How does a small protein grip a greasy helical surface bordered by charges? It has to cover the nonpolar side chains while leaving nearby lysines and glutamates with polar partners or water. That is the problem posed by the flagellar hook-basal body complex protein FliE from a Planctomycetota bacterium. All structures and binding outcomes here come from evaluating modelled interfaces, and none is measured.

The target sequence is: MQAPGLQKTQDKKTPGFGDVMKAYVDNVDAKQKTAAGAMQDLVAGKTNDVLPVVNQIAKADLSFKLLMGVRNKVIEAYKETMRMQI

The starting minibinder, which serves as the first reference, is: SSYDEKLNKAISLIGEFAELYGPKSSALRELVEELDEALRLSSDDPDDEKFIIDLAGAVMEELAEDPPFSNPEAKKKAKRILRKFREIIAED

Modelled complex:
Amino acid sequence: MQAPGLQKTQDKKTPGFGDVMKAYVDNVDAKQKTAAGAMQDLVAGKTNDVLPVVNQIAKADLSFKLLMGVRNKVIEAYKETMRMQI
Amino acid sequence: SSYDEKLNKAISLIGEFAELYGPKSSALRELVEELDEALRLSSDDPDDEKFIIDLAGAVMEELAEDPPFSNPEAKKKAKRILRKFREIIAED
Repeated sequence: MQAPGLQKTQDKKTPGFGDVMKAYVDNVDAKQKTAAGAMQDLVAGKTNDVLPVVNQIAKADLSFKLLMGVRNKVIEAYKETMRMQI
Repeated sequence: SSYDEKLNKAISLIGEFAELYGPKSSALRELVEELDEALRLSSDDPDDEKFIIDLAGAVMEELAEDPPFSNPEAKKKAKRILRKFREIIAED
């Protein structure tokens, strides 16, 4: 029978880099749209609750910064490591 | 919490993986620093935390699939680090 260290499992839950990035881009886009809608509701007088709107905007901004900063860093890390001999 | 502990371990493992590329290759180290800073500045948004874990795994999987290491011991260490990361991710 097979040795334990040689067993392989097919893991359906192992997303690739592109899948991870696409899912998070969609998430950031949804957060930005929600924040924009909340701001429009506040301006239109549909709500007086300013703090939830500010928090939604801040969270969307943080998620966007994470996406942009990490995306660029991953691309550079991939390019750099593919050229190295260690 | 247990989840925060797993996230810190995942980031630390990416750091160990980056050490295999040498002290002067800074791109992976900058990624680790960016992720660590983003976690400290972001609130408790679980979508952002899941992204960091999934991204770390995807990056290590892609780099370990065809590693640029000519040193067999470095290749073994890369696989060992990836295995530890997979064990952390599998704990629920």

Each round makes replacements in the binder and compares the result with the reference, the best design so far.

What happens when isoleucine 14 goes to leucine, phenylalanine 51 to leucine and proline 68 to valine? The variant is predicted to bind worse, so the reference stays. Binder Phe51 lies against target Val20, Met21, Tyr24, Leu66 and Val70, whereas the smaller leucine meets Tyr24 and Asn27 in a shifted pose. Binder Tyr21 also loses target Met84 and Ile86. Position 14 stays off the interface and position 68 keeps target Thr81, so the rearranged nonpolar contacts are a plausible cost.

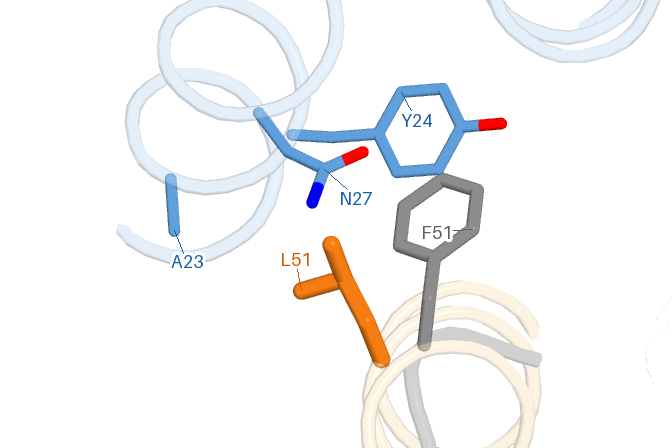
Phenylalanine 51 to leucine near target Ala23, Tyr24 and Asn27, with the old binder laid onto the new pose, the old side chain gray, the new one orange and target residues blue. In every panel, a dashed line is a polar contact in that particular model; a bond that most other predictions lack is treated as absent in the text.

How does the binder take phenylalanine 51 to isoleucine with lysine 77 to arginine? The pair is computed to be unfavorable and is dropped. Binder Lys77, in helix 4, has no lasting contact with the target, while Phe51 covers a broad nonpolar patch. The variant cannot be placed reliably, so neither replacement can be singled out.

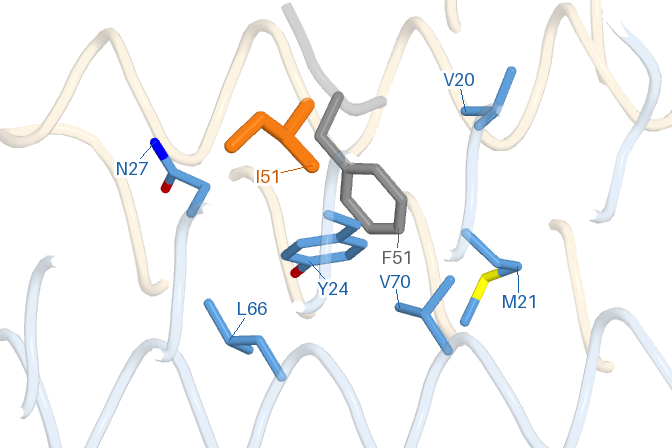
Phenylalanine 51 to isoleucine, with target Val20, Met21, Tyr24, Asn27, Leu66 and Val70.

What about leucine 28 to isoleucine, aspartate 48 to glutamate and phenylalanine 51 to isoleucine? This design is predicted to bind better and becomes the reference. Binder Ile28 keeps target Ala77 and Thr81 and adds a backbone hydrogen bond to Glu80. The longer Glu48 retains the salt bridge to target Lys31 and the hydrogen bond to Ser63, but leaves Tyr24 and Leu66. Ile51 sits against target Ala23, Tyr24 and Asn27, while binder Leu41 gains target Leu62 and Leu66. Since Ile51 also appears in the previous round, its value seems to depend on the accompanying replacements.

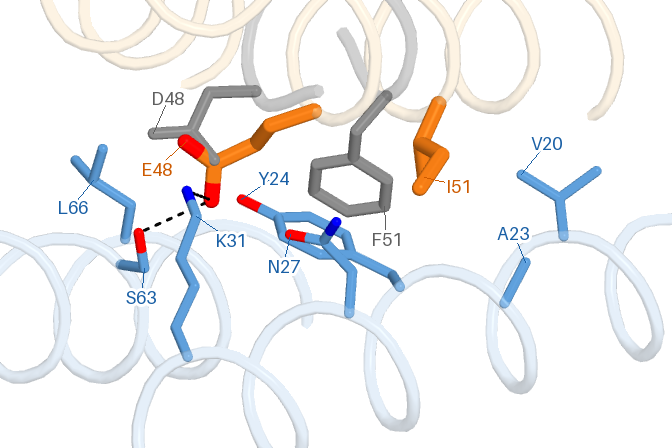
Phenylalanine 51 to isoleucine and aspartate 48 to glutamate, with target residues including Tyr24, Asn27, Lys31 and Ser63.

What comes of serine 25 to threonine, isoleucine 28 to tyrosine and glutamate 30 to isoleucine? Predicted binding is far worse, and the reference holds. Binder Ser25 and the Ile28 backbone hydrogen-bond to target Glu80, and Glu30 forms a salt bridge with target Lys73. Isoleucine cannot pair with that charge, and tyrosine may crowd the helix interface, but without a dependable model these remain inferences.

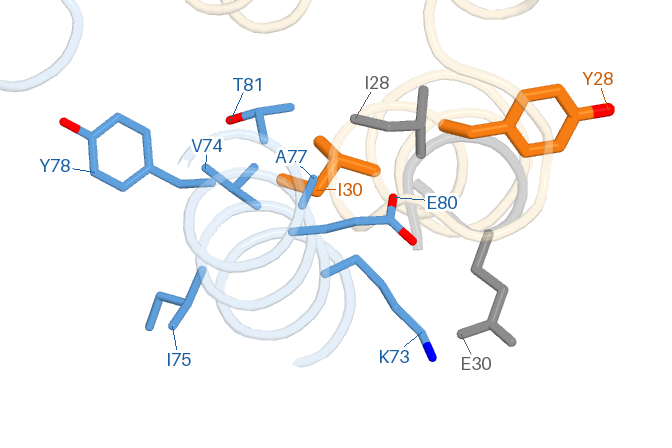
Glutamate 30 to isoleucine and isoleucine 28 to tyrosine, laid onto the earlier pose near target Lys73, Ala77, Glu80 and Thr81.

How do glutamate 30 to aspartate, isoleucine 51 to phenylalanine and aspartate 66 to leucine fare? They are computed to be strongly unfavorable and are discarded. The replacements shorten the acid facing target Lys73, restore a ring beside Tyr24 and remove a loop charge that only grazes Tyr78. The ring may no longer suit the adjusted interface, though the variant's placement is too uncertain to tell.

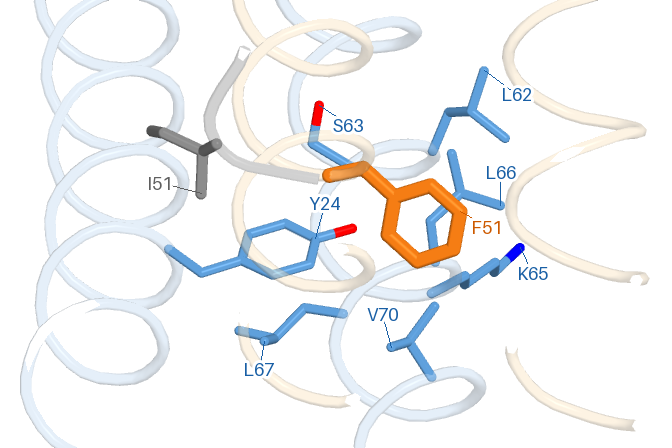
Isoleucine 51 to phenylalanine, laid onto the earlier pose among target residues including Tyr24, Leu62, Leu66 and Val70.

What follows from serine 26 to lysine and arginine 40 to glutamate? The pair is computed to be favorable, giving a new reference. Binder position 26 keeps its backbone hydrogen bond to target Glu80, and position 40 makes no persistent contact either way. A lysine near that acid could help electrostatically, but the contacts themselves do not explain the gain.

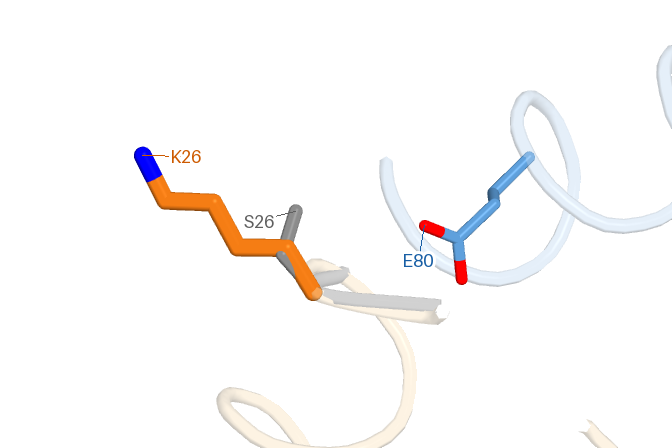
Serine 26 to lysine, with target Glu80.

Where do isoleucine 28 to valine, glutamate 62 to tyrosine and glutamate 65 to valine lead? The design is predicted to bind much worse and is set aside. Binder Ile28 rests on target Thr81 and hydrogen-bonds through its backbone to Glu80, but the shorter valine only skims these residues and Ala77. Position 62 still meets target Tyr78, and position 65 stays out of contact. A looser fit at position 28 may contribute.

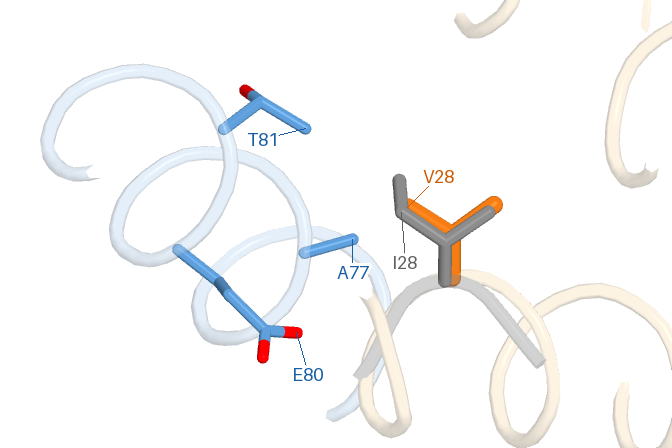
Isoleucine 28 to valine, with target Ala77, Glu80 and Thr81.

What is the effect of leucine 41 to methionine, aspartate 54 to valine and valine 59 to tryptophan? The set is computed to be very unfavorable, leaving the reference in place. Binder Leu41 covers target Leu62 and Leu66, Asp54 adjoins Pro15 and Val20, and Val59 fits against Phe17 and Val74. No trustworthy arrangement emerges for the variant, perhaps because tryptophan needs far more room than valine.

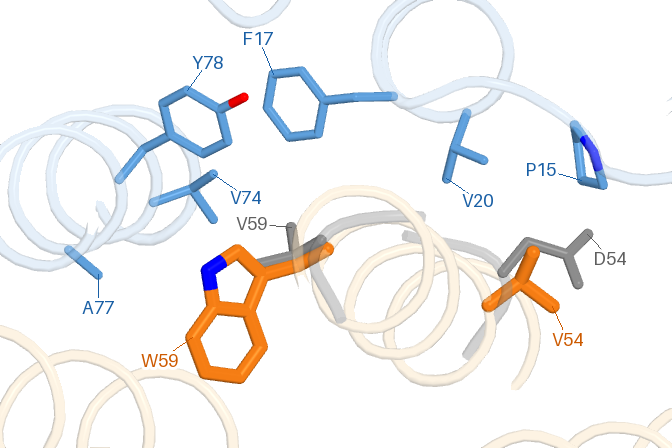
Valine 59 to tryptophan and aspartate 54 to valine, with target residues including Pro15, Phe17, Val20 and Val74.

And serine 25 to alanine, glutamate 30 to aspartate and aspartate 54 to arginine? Binding is predicted to be better, and all are carried into the new reference. Binder position 25 still just brushes target Glu80 and Met84. Asp30 stays against target Lys73 without the salt bridge, and Arg54 keeps Val20 but leaves Pro15. Arginine's long hydrocarbon stem may suit that nonpolar spot, though the contacts offer no clear reason for the gain.

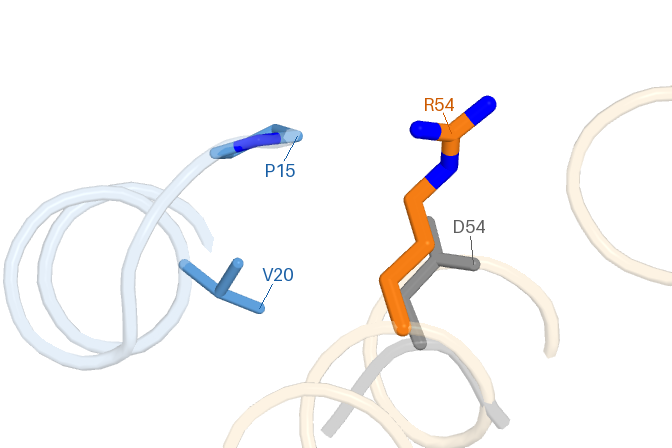
Aspartate 54 to arginine, with target Pro15 and Val20.

What do alanine 25 to lysine and arginine 86 to lysine do? The variant is predicted to bind far worse and is not kept. Binder Lys25 reaches target Glu80 and Met84 more fully than alanine does, yet forms no salt bridge, and position 86 stays off the interface. The added contact leaves the decline unexplained.

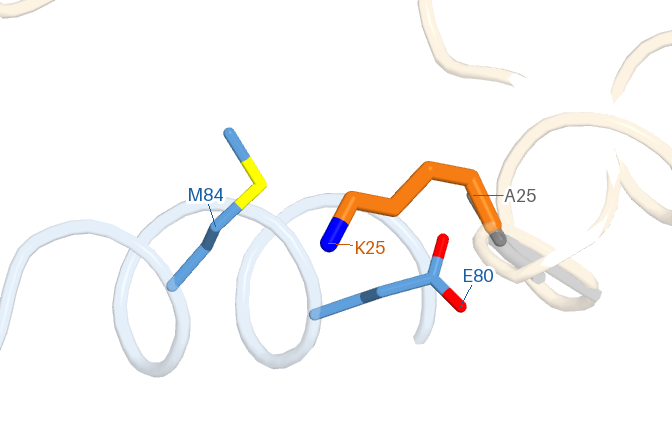
Alanine 25 to lysine, with target Glu80 and Met84.

How does the design respond to serine 2 to proline, valine 59 to alanine and leucine 82 to tyrosine? The computed effect is strongly unfavorable, so the reference remains. Binder Ala59 keeps target Phe17 but loses Val74, while Tyr21 and Ile28 both lose target Thr81 and the Ile28 hydrogen bond to Glu80 disappears. Alanine may leave a gap, although positions 2 and 82, both off the interface, could affect the binder's fold.

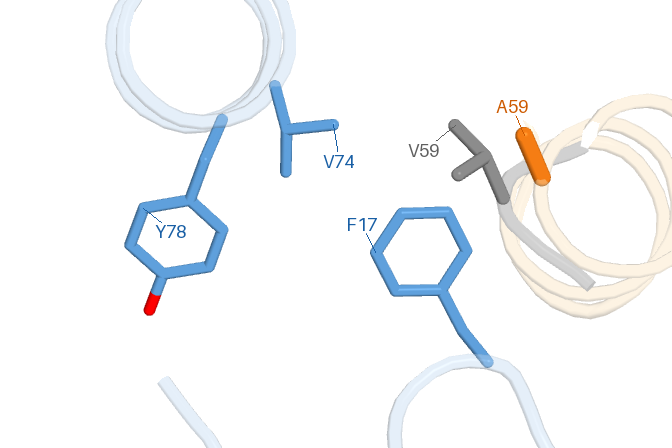
Valine 59 to alanine, with target Phe17, Val74 and Tyr78.

What of aspartate 47 to glutamate, isoleucine 52 to leucine and leucine 82 to tyrosine? This variant is predicted to bind much worse and is dropped. Binder Glu47 gains a glancing contact with target Asn27, and position 52 keeps Tyr24. Elsewhere, binder Tyr21 and Ile28 again lose target Thr81, and Leu41 loses Leu62. Tyr82, shared with the previous round, may disturb the binder's helices, but it is never tested alone.

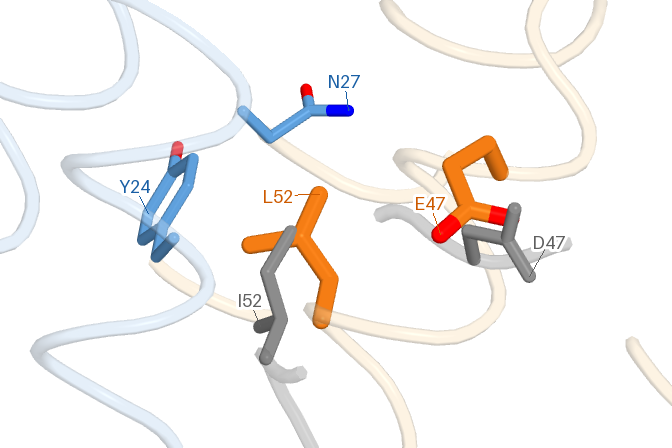
Isoleucine 52 to leucine and aspartate 47 to glutamate, with target Tyr24 and Asn27.

What results from alanine 38 to valine, aspartate 45 to arginine and phenylalanine 69 to leucine? They are computed to be highly unfavorable and are left behind. Binder Ala38 lightly meets target Leu66 and Val70, Phe69 has no regular contact, and Asp45 forms a salt bridge with target Lys31. Arginine would turn that attraction into repulsion, a likely cost, though the variant has no reliable model.

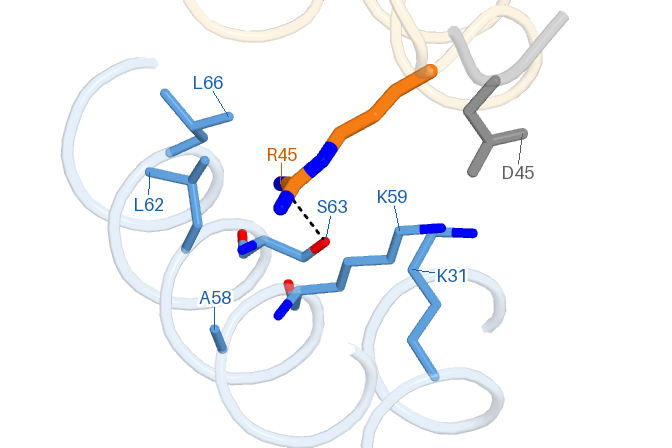
Aspartate 45 to arginine, with target residues including Lys31, Lys59, Leu62 and Ser63.

How about alanine 27 to valine, glutamate 48 to leucine and phenylalanine 69 to valine? Predicted binding is much worse, and the reference is unchanged. Binder Ala27 sits close against target Glu76 and Glu80, where valine may be cramped, and Phe69 is off the interface. Leucine can supply neither the salt bridge from Glu48 to target Lys31 nor its hydrogen bond to Ser63. The variant's position is unresolved, so the cause is uncertain.

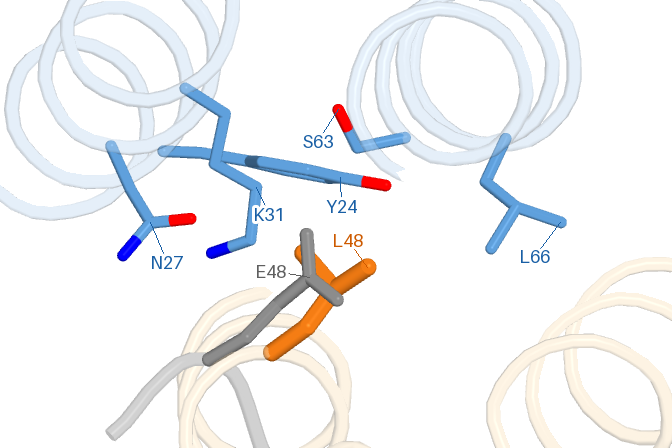
Glutamate 48 to leucine, with target Tyr24, Asn27, Lys31, Ser63 and Leu66.

What happens with aspartate 30 to lysine and leucine 55 to methionine? The pair is computed to be unfavorable and is not retained. Binder Met55 keeps leucine's contacts with target Phe17, Val20, Met21 and Tyr24 and adds Val70. Lys30 stays against target Lys73, now bringing like charges together. That repulsion, or methionine's flexibility, may outweigh the wider coverage.

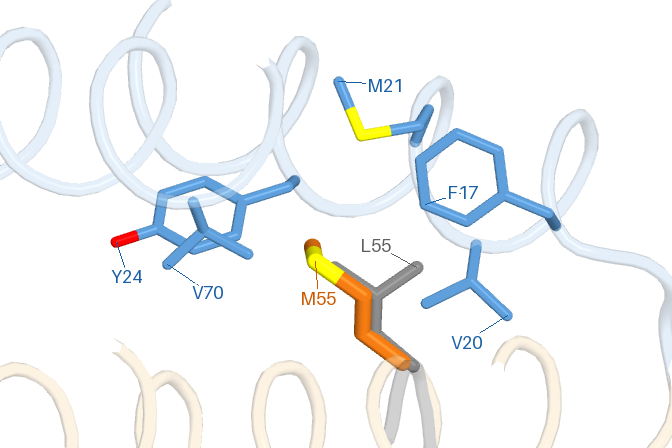
Leucine 55 to methionine, with target Phe17, Val20, Met21, Tyr24 and Val70.

What do aspartate 44 to phenylalanine, arginine 54 to glutamine and serine 70 to isoleucine bring? The design is predicted to bind far worse, so the reference stands. Binder Phe44 leans on target Lys59 where aspartate forms a salt bridge. Gln54 keeps target Val20, and Ile70 makes fuller contact with target Ile86. The added nonpolar contact may be poor compensation for the lost charge pair.

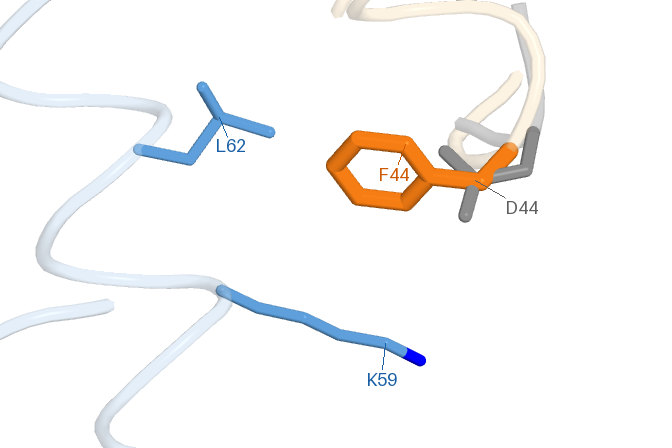
Aspartate 44 to phenylalanine, with target Lys59 and Leu62.

How do alanine 25 to arginine, alanine 38 to valine and arginine 86 to histidine turn out? They are computed to be strongly unfavorable and are discarded. Binder Arg25 lies against target Met84, Val38 presses more fully on Leu66 and Val70, and position 86 remains out of contact. Meanwhile binder Tyr21 and Ile28 lose target Thr81, and Leu41 loses Leu62. The larger side chains may prop the surfaces apart.

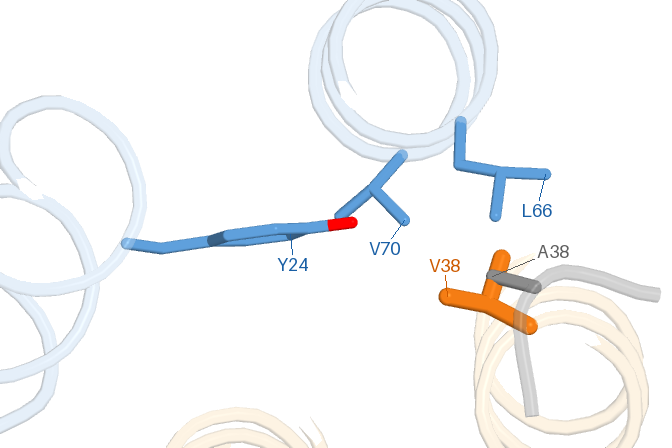
Alanine 38 to valine, with target Tyr24, Leu66 and Val70.

Which design is best overall? It is the reference from round nine, carrying binder Ala25, Lys26, Ile28, Asp30, Glu40, Glu48, Ile51 and Arg54. Its interface is modelled with confidence, and it is predicted to bind far better than the start.

Its sequence is: SSYDEKLNKAISLIGEFAELYGPKAKAIRDLVEELDEALELSSDDPDEEKIIIRLAGAVMEELAEDPPFSNPEAKKKAKRILRKFREIIAED

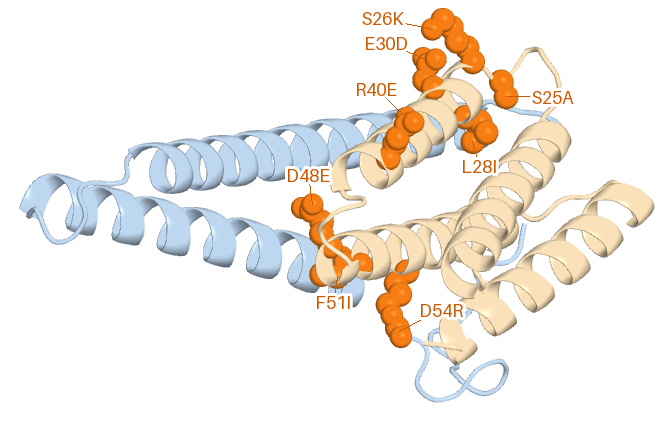
The whole final complex, with the target pale blue, the binder pale orange and side chains that differ from the start as orange spheres.

What does this target want from a binder? The predictions favor medium-sized aliphatic side chains over its nonpolar face: binder Ile51, Ile52 and Leu55 around target Tyr24, Leu55 and Val59 at Phe17, Leu31 and Val59 at Val74, and Leu41 at Leu62 and Leu66. Binder Tyr21 and Ile28 cover target Thr81, while the backbone at positions 26 to 28 hydrogen-bonds to Glu80.

At the border, the predictions favor acids at binder positions 44, 45 and 48, facing target Lys59 and Lys31, and an acid at position 30 beside Lys73, even without a salt bridge. They lean against neutralizing or reversing these charges, enlarging the alanines at 25, 27 and 38, shrinking Ile28, or greatly resizing Val59. Because replacements always arrive in groups, these preferences are inferences about combinations, and added contact alone does not ensure better predicted binding.